Client: The target is a periplasmic protein from Helicobacter: MTKFLIMACSAYMCYAGAICDFKIKSAQEGLEAFQASPKKDIQKIQKAKEELESLRKNCKDGEILQEVEENIKATKARLDLANHKLKEAYQSQDNHQIFQAKLQYKIAESEYISAKQEQLRFRDLLK

The starting design is a 78-residue minibinder: MLKKIIRRAREIMSPREFEIFLEFVGYILKNFSPEEAEEVLAELLKLLEHHHHHHSQKIFRDIIEKNGDRIFKPKKNQ

Modelled complex:
Amino acid sequence: MTKFLIMACSAYMCYAGAICDFKIKSAQEGLEAFQASPKKDIQKIQKAKEELESLRKNCKDGEILQEVEENIKATKARLDLANHKLKEAYQSQDNHQIFQAKLQYKIAESEYISAKQEQLRFRDLLK
Amino acid sequence: MLKKIIRRAREIMSPREFEIFLEFVGYILKNFSPEEAEEVLAELLKLLEHHHHHHSQKIFRDIIEKNGDRIFKPKKNQ
């Protein structure tokens, strides 16, 4: 009895991944918004249904956390590169190159911050 | 055209991305001739109309990466 109860709770904790539950709920809310819109787009609705089905079938918290870690590394690498290019751009006398490098740095910084915020948000879901 | 661009960008970008996008549009309007600015802004509208909310984080980066050489070096046989 105690072992059966513990196994059932453990199975639910494994299958009921909090990150996946959040993503499935968000995808369902998005689908319902498309269905309720007066400007219905049948292809968007069908695509949203397929994405929701895929999430319910395939979503795993561990894979999401790995993707989050990989995205943090990728966005950090792009930010470091953008910073390097910005330093190079300042050495040029081309205001267009300087503005482009500044803009790309700000974009890379925004993406990195968003990746870290997503990690924190998912960590909070697991607590 | 500009109103459409601003409205569409506001719909699909985060507040931070939208602020950066406004800097970019301001740069185009300040530094390009009216004809060049119209060409760049028309292309931006086209790209914005093909994107969805789901990909908003990447939309601006994709626009800049695919068009940066043309946009930031508007011409010159220099």
């Amino acid at each position: 009895m105690t072992k059966f109860l513990i196994m059932a709770c453990s199975a639910y904790m494994c299958y009921a991944g909090a990150i996946c539950d959040f993503k499935i709920k968000s995808a369902q809310e998005g689908l319902e918004a498309f269905q309720a819109s007066p400007k219905k787009d049948i292809q968007k609705i069908q695509k949203a249904k397929e994405e929701l089905e895929s999430l319910r079938k395939n979503c795993k918290d561990g894979e999401i956390l790995q993707e989050v870690e990989e995205n943090i590394k990728a966005t950090k690498a792009r930010l470091d590169l953008a910073n390097h290019k910005l330093k190079e751009a300042y050495q040029s006398q081309d205001n267009h190159q300087i503005f482009q490098a500044k803009l790309q740095y700000k974009i890379a910084e925004s993406e990195y911050i968003s990746a870290k915020q997503e990690q924190l948000r998912f960590r909070d879901l697991l607590k | 055209m500009l109103k459409k661009i601003i409205r569409r960008a506001r719909e699909i970008m985060s507040p931070r991305e939208f602020e950066i996008f406004l800097e970019f549009v301001g740069y185009i309007l300040k530094n390009f001739s009216p004809e060049e600015a119209e060409e760049v802004l028309a292309e931006l509208l086209k790209l914005l109309e093909h994107h969805h909310h789901h990909h908003s984080q990447k939309i601006f980066r994709d626009i800049i990466e695919k068009n940066g050489d043309r946009i930031f070096k508007p011409k010159k046989n220099q």

How does it sit?

Consultant: Its second and fourth helices lie against a target helix. Binder Ile20, Phe24 and Phe60 cover target Leu103 and Ile107, while Tyr27 and Phe72 meet target Phe99. Binder Glu23 and Arg61 form salt bridges with target Lys106 and Glu111, respectively. All structures and outcomes here are computed, with no experiment behind them.

Client: In the first trial, do isoleucine in place of His54 and leucine in place of Phe60 make a stronger or weaker candidate?

Consultant: Stronger, by prediction, so this becomes the incumbent, the design to build on. Leu60 keeps the contact with target Ile107 using less bulk, though Arg61 stops packing against target Glu111. Position 54 has no steady contact either way. Neither mutation can take sole credit.

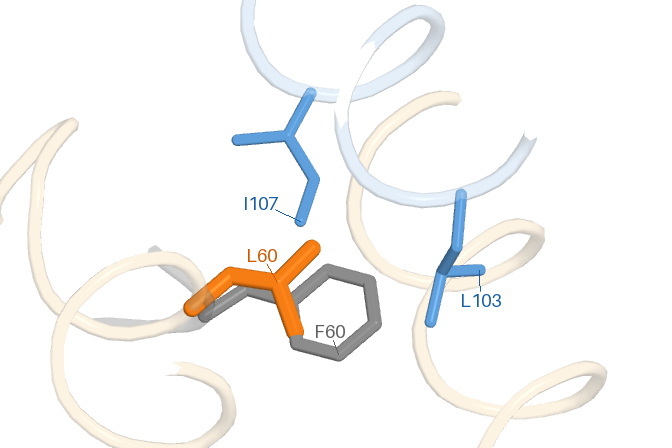
Leucine in place of Phe60 near target Leu103 and Ile107, with the old side chain gray, the new orange and target residues blue. Only one of the repeated predictions is pictured each time, with dashes for its possible hydrogen bonds; the text counts only contacts that most of the models share.

Client: Are tyrosine in place of Arg16, valine in place of Ile20 and glutamine in place of Arg61 an upgrade?

Consultant: No, a large predicted downgrade, with no reliable placement on the target. The incumbent's arginines pair with target Glu109 and Glu111, and Ile20 touches target Leu103, Lys106 and Ile107. Removing both charges while trimming that contact may cost too much.

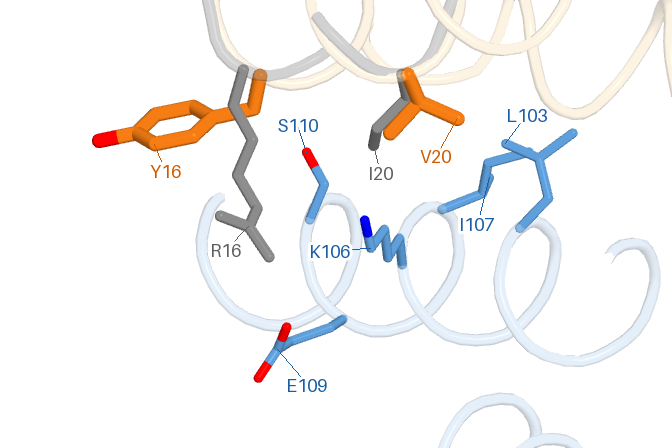
Valine in place of Ile20 and tyrosine in place of Arg16, overlaid on the earlier pose near target Leu103, Ile107 and Glu109.

Client: Rate valine in place of Ile64 for affinity.

Consultant: Positive, the predictions say, and it is kept. Valine reaches target Leu103 and Ile107 just as the incumbent's isoleucine does, and Arg61 packs against target Glu111 again. The smaller side chain may let the helix settle better.

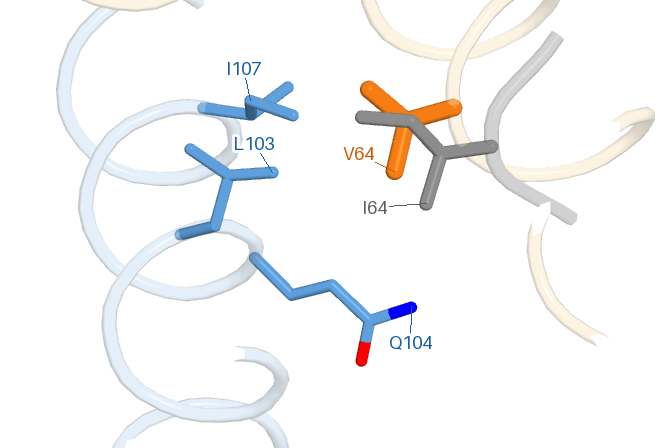
Valine in place of Ile64 near target Leu103, Gln104 and Ile107.

Client: Rank glutamine in place of Glu36 against the incumbent.

Consultant: The incumbent is predicted to bind more strongly. Neither side chain at this third-helix position steadily touches the target, so contacts don't explain the loss.

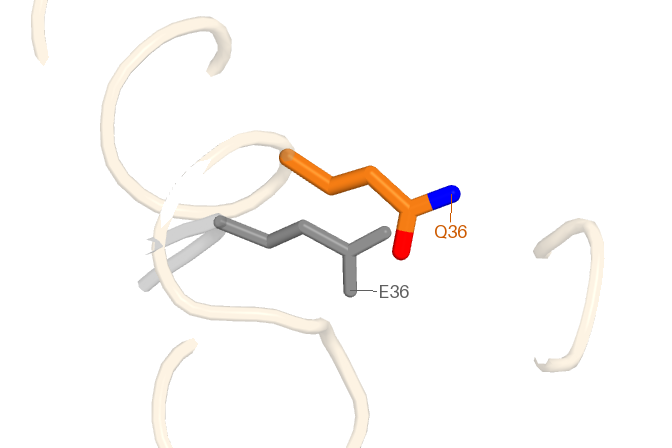
Glutamine in place of Glu36, with no target residue nearby.

Client: Do leucine in place of His51, tyrosine in place of Lys58 and arginine in place of Lys76 weaken binding?

Consultant: Yes, it is predicted to be much weaker, with no dependable pose. In the incumbent, Lys58 only grazes target Glu111 and the other two make no steady contact, leaving the cause unclear.

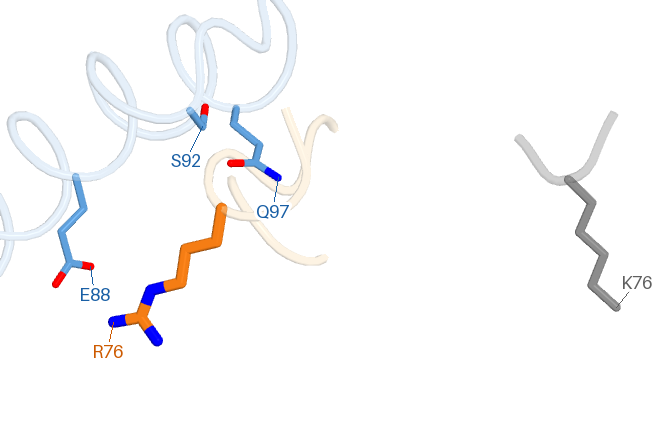
Arginine in place of Lys76, overlaid on the earlier pose near target Glu88, Ser92 and Gln97.

Client: How does arginine in place of Lys76 fare with asparagine in place of Gln78?

Consultant: About equally in the predictions, so the incumbent stays. Neither position, at the binder's tail end, engages the target before or after.

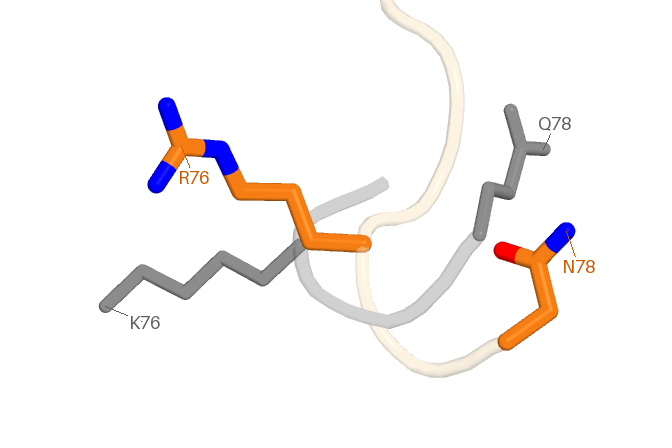
Arginine in place of Lys76 and asparagine in place of Gln78, with no target residue nearby.

Client: Would leucine in place of Phe24 be stronger or weaker?

Consultant: Neither; it is modelled as equivalent and not adopted. Leucine still covers target Leu103, suggesting that the ring is dispensable. Val64 loses that same contact, while Glu23 and Asn31 gain packing against target Lys106 and His96.

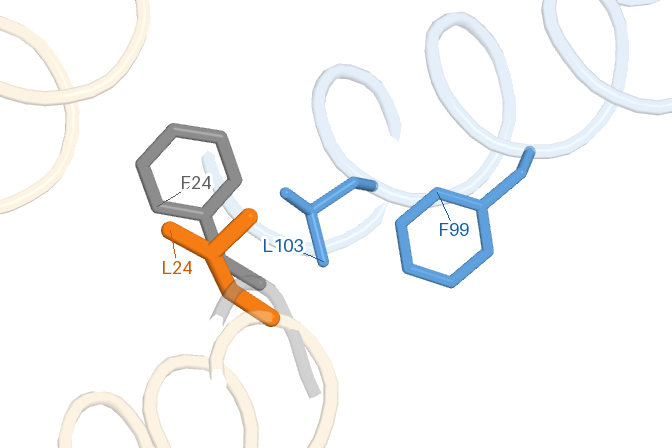
Leucine in place of Phe24 near target Phe99 and Leu103.

Client: Are asparagine in place of Glu17, lysine in place of Gln57 and tyrosine in place of Lys58 an upgrade?

Consultant: Yes, a predicted upgrade, and all three carry forward. Glancing contacts become firmer: Asn17 hydrogen-bonds to target Ser110, and Tyr58 rests against target Glu111. Lys57 newly brushes target Glu118. Any of these could contribute.

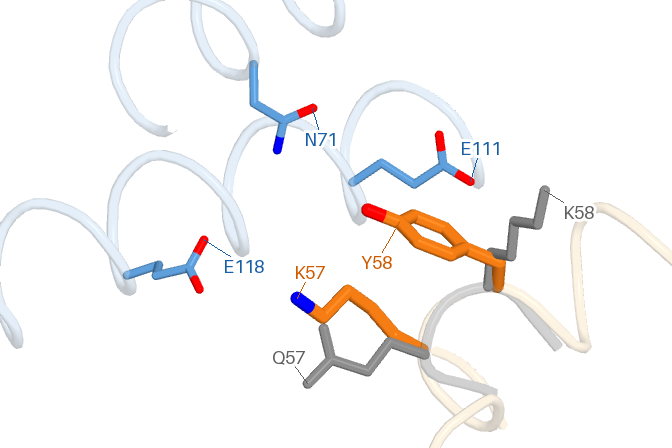
Lysine in place of Gln57 and tyrosine in place of Lys58 near target Glu111 and Glu118, with the old binder overlaid on the new pose.

Client: Rate methionine in place of Ile20, arginine in place of Lys57 and arginine in place of Phe72.

Consultant: Strongly negative for predicted affinity, and the pose shifts. Met20 keeps isoleucine's partners and Arg57 gains a salt bridge to target Glu118. However, Phe72's packing against target Phe99 and Gln100 gives way to a faint touch on target His96. Charge may suit that patch poorly, though this trial doesn't isolate it.

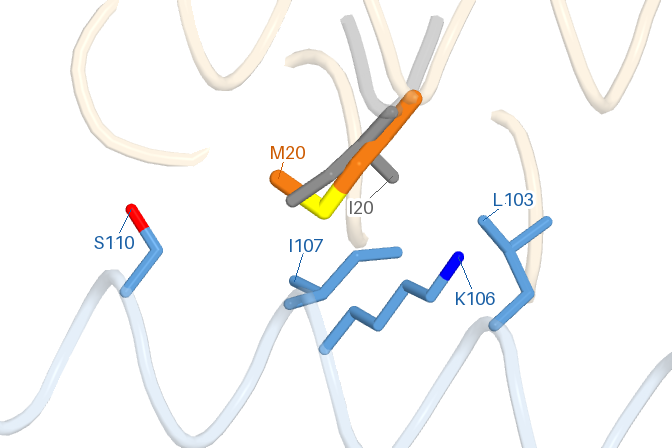
Methionine in place of Ile20 near target Leu103, Lys106 and Ile107.

Client: Rank glutamine in place of Arg16, valine in place of Leu60 and phenylalanine in place of Arg61 against the incumbent.

Consultant: The incumbent is computed to be far stronger; the variant finds no convincing pose. Arg16 normally lies against target Ser110 and Ile113, Leu60 against target Ile107. Phenylalanine also cannot reproduce Arg61's salt bridge to target Glu111, plausibly adding to the damage.

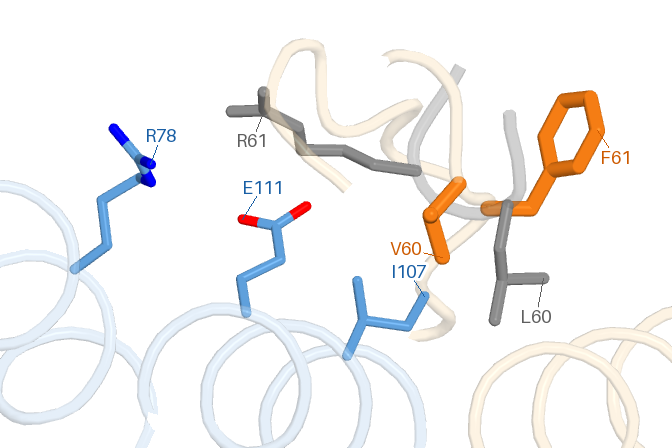
Phenylalanine in place of Arg61 and valine in place of Leu60, overlaid on the earlier pose near target Arg78, Ile107 and Glu111.

Client: Do proline in place of Ser56, serine in place of Tyr58 and alanine in place of Lys75 weaken binding?

Consultant: No, predicted binding is about unchanged, and the incumbent stays. Ser58 only skims target Glu111, so tyrosine's packing there seems inessential. Ala75 just reaches target His96, and position 56 remains out of contact.

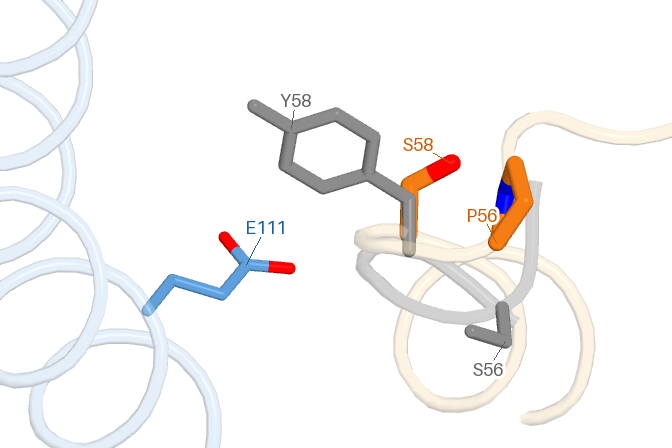
Serine in place of Tyr58 and proline in place of Ser56, with target Glu111 and the old binder overlaid on the new pose.

Client: How do tyrosine in place of Arg16, tyrosine in place of Glu23 and isoleucine in place of Phe24 fare?

Consultant: Far worse, by prediction. Tyr16 hydrogen-bonds to target Glu109, Tyr23 spreads across target Phe99, Lys102, Leu103 and Lys106, and Ile24 retains target Leu103. But the salt bridge to target Lys106 disappears, and Ile20 loses target Leu103. New contacts apparently need not repay those they displace.

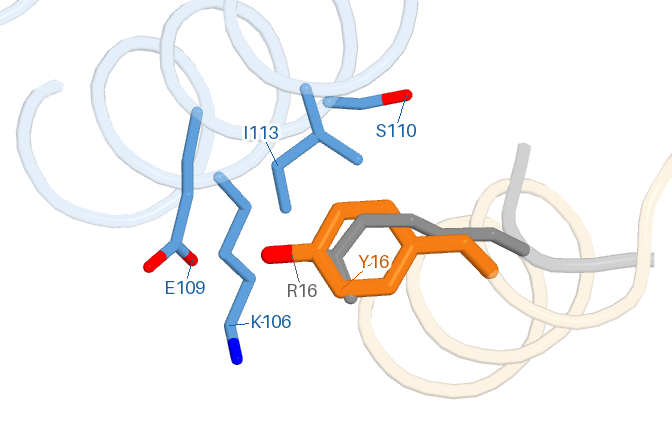
Tyrosine in place of Arg16 near target Glu109, Ser110 and Ile113.

Client: Would glutamine in place of Arg16, alanine in place of Phe24 and glycine in place of Phe72 be stronger or weaker?

Consultant: Much weaker, as modelled. Gln16 hardly reaches target Ser110, though Ala24 still meets target Leu103. Gly72 gives up the ring's packing against target Phe99 and Gln100, with binder Ile71 now touching the former. Lost hydrophobic bulk and glycine's tendency to loosen helices could both matter.

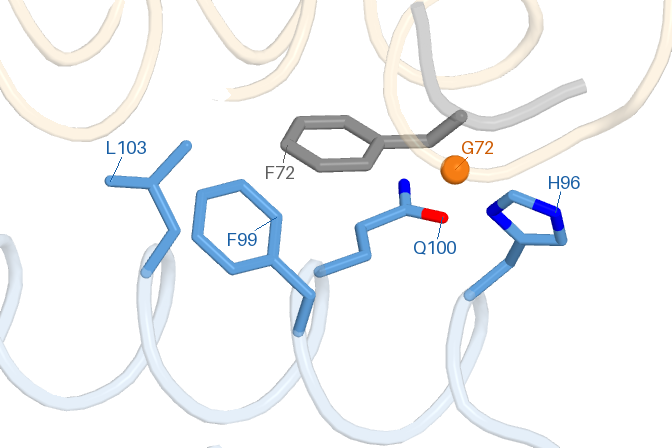
Glycine in place of Phe72 near target His96, Phe99 and Gln100.

Client: Are phenylalanine in place of Ile20, glutamine in place of Glu23 and tyrosine in place of Phe24 an upgrade?

Consultant: No, a steep predicted downgrade. Positions 20 and 24 keep their partners, but the salt bridge to target Lys106 becomes a hydrogen bond, and Asn17 loses its bond to target Ser110. New contacts with target His96 and Gln100 seemingly cannot compensate.

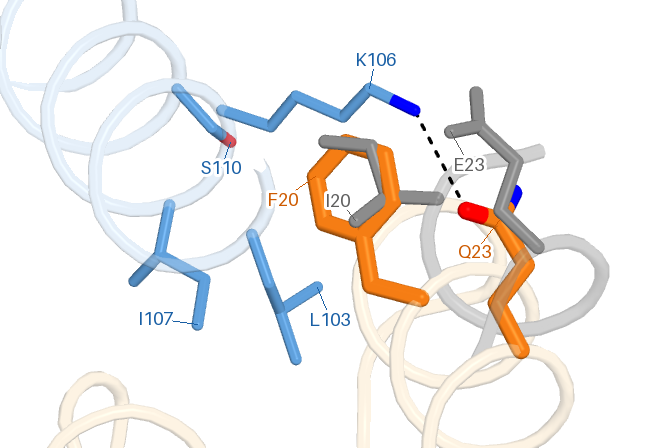
Phenylalanine in place of Ile20 and glutamine in place of Glu23 near target Leu103, Lys106 and Ile107.

Client: Rate methionine in place of Ile20 alone.

Consultant: Sharply negative for expected affinity. Methionine holds target Lys106 and Ile107 but loses Leu103. Isoleucine's compact, branched shape probably fits better than a flexible chain. This mutation might therefore explain much of the earlier loss involving Arg72.

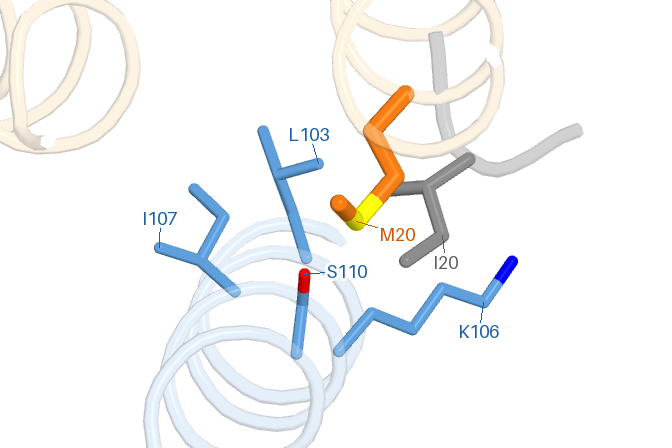
Methionine in place of Ile20 beside target Leu103, Lys106, Ile107 and Ser110.

Client: Rank glutamate in place of Lys3 and threonine in place of Ser33 against the incumbent.

Consultant: They look equivalent in prediction, so neither mutation is kept. Both positions stay off the interface, and Asn31's added contact with target His96 brings no evident benefit.

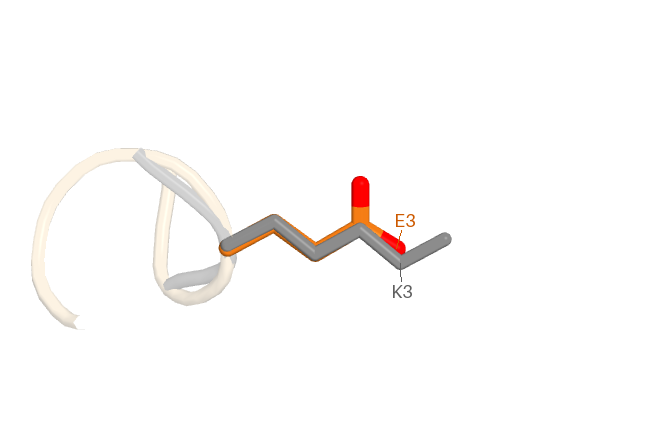
Glutamate in place of Lys3, with the old binder overlaid on the new pose and no target residue nearby.

Client: Do leucine in place of Pro74, alanine in place of Lys75 and arginine in place of Lys76 weaken binding?

Consultant: No, predicted binding strengthens, and this becomes the incumbent. Previously unengaged, position 76 now forms a salt bridge with target Asp94 and leans on target His96, which Ala75 brushes. Binder Asp69 gains a hydrogen bond to target Gln100. Leu74 makes no steady contact, but since Arg76 brings no gain in earlier trials, removing proline may help the helix position it.

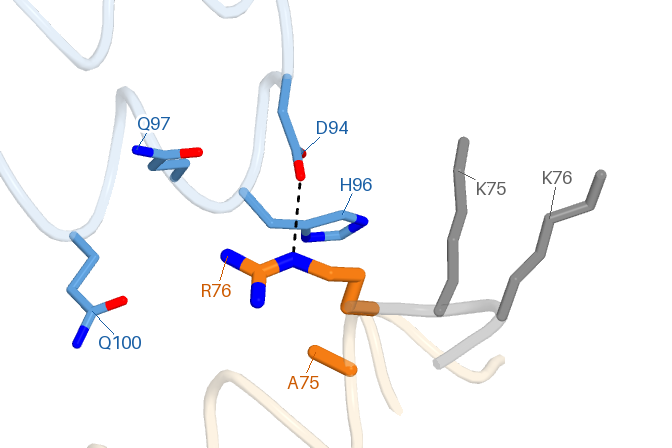
Arginine in place of Lys76 and alanine in place of Lys75 near target Asp94 and His96, with the old binder overlaid on the new pose.

Client: How do threonine in place of Phe24 and isoleucine in place of Arg61 fare?

Consultant: Far worse in the predictions, with no trustworthy pose. Threonine offers target Leu103 less hydrophobic surface, and isoleucine cannot form a salt bridge with target Glu111. Either could be responsible.

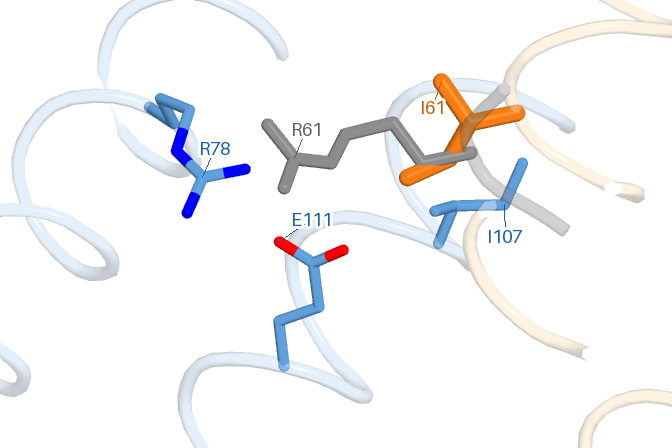
Isoleucine in place of Arg61 near target Arg78, Ile107 and Glu111.

Client: Which design is best overall?

Consultant: The incumbent, with a confidently modelled interface and far better predicted binding than the start. It carries Asn17, Ile54, Lys57, Tyr58, Leu60, Val64, Leu74, Ala75 and Arg76: MLKKIIRRAREIMSPRNFEIFLEFVGYILKNFSPEEAEEVLAELLKLLEHHHHIHSKYILRDIVEKNGDRIFKLARNQ

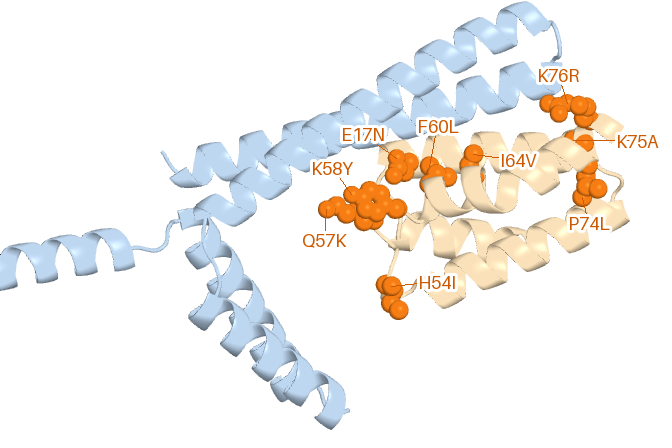
The whole final complex, target pale blue and binder pale orange, with side chains that differ from the start as orange spheres.

Client: What does this target want from a binder?

Consultant: The predictions favor closely fitted hydrophobic side chains over target Leu103 and Ile107: isoleucine at 20, phenylalanine or leucine at 24, leucine at 60 and valine at 64. Aromatic Tyr27 and Phe72 cover target Phe99, though Tyr27 is never varied.

Around that core, they favor complementary polar partners: Glu23 for target Lys106, Arg61 for target Glu111, Arg76 for target Asp94, and Asn17 and Arg16 beside target Ser110.

They disfavor methionine at 20 and, for unclear reasons, glutamine at 36. Every trial replacing Arg16, Glu23, Arg61 or Phe72 comes out far worse, always alongside other mutations, so those residues are best retained even though their individual contributions remain uncertain.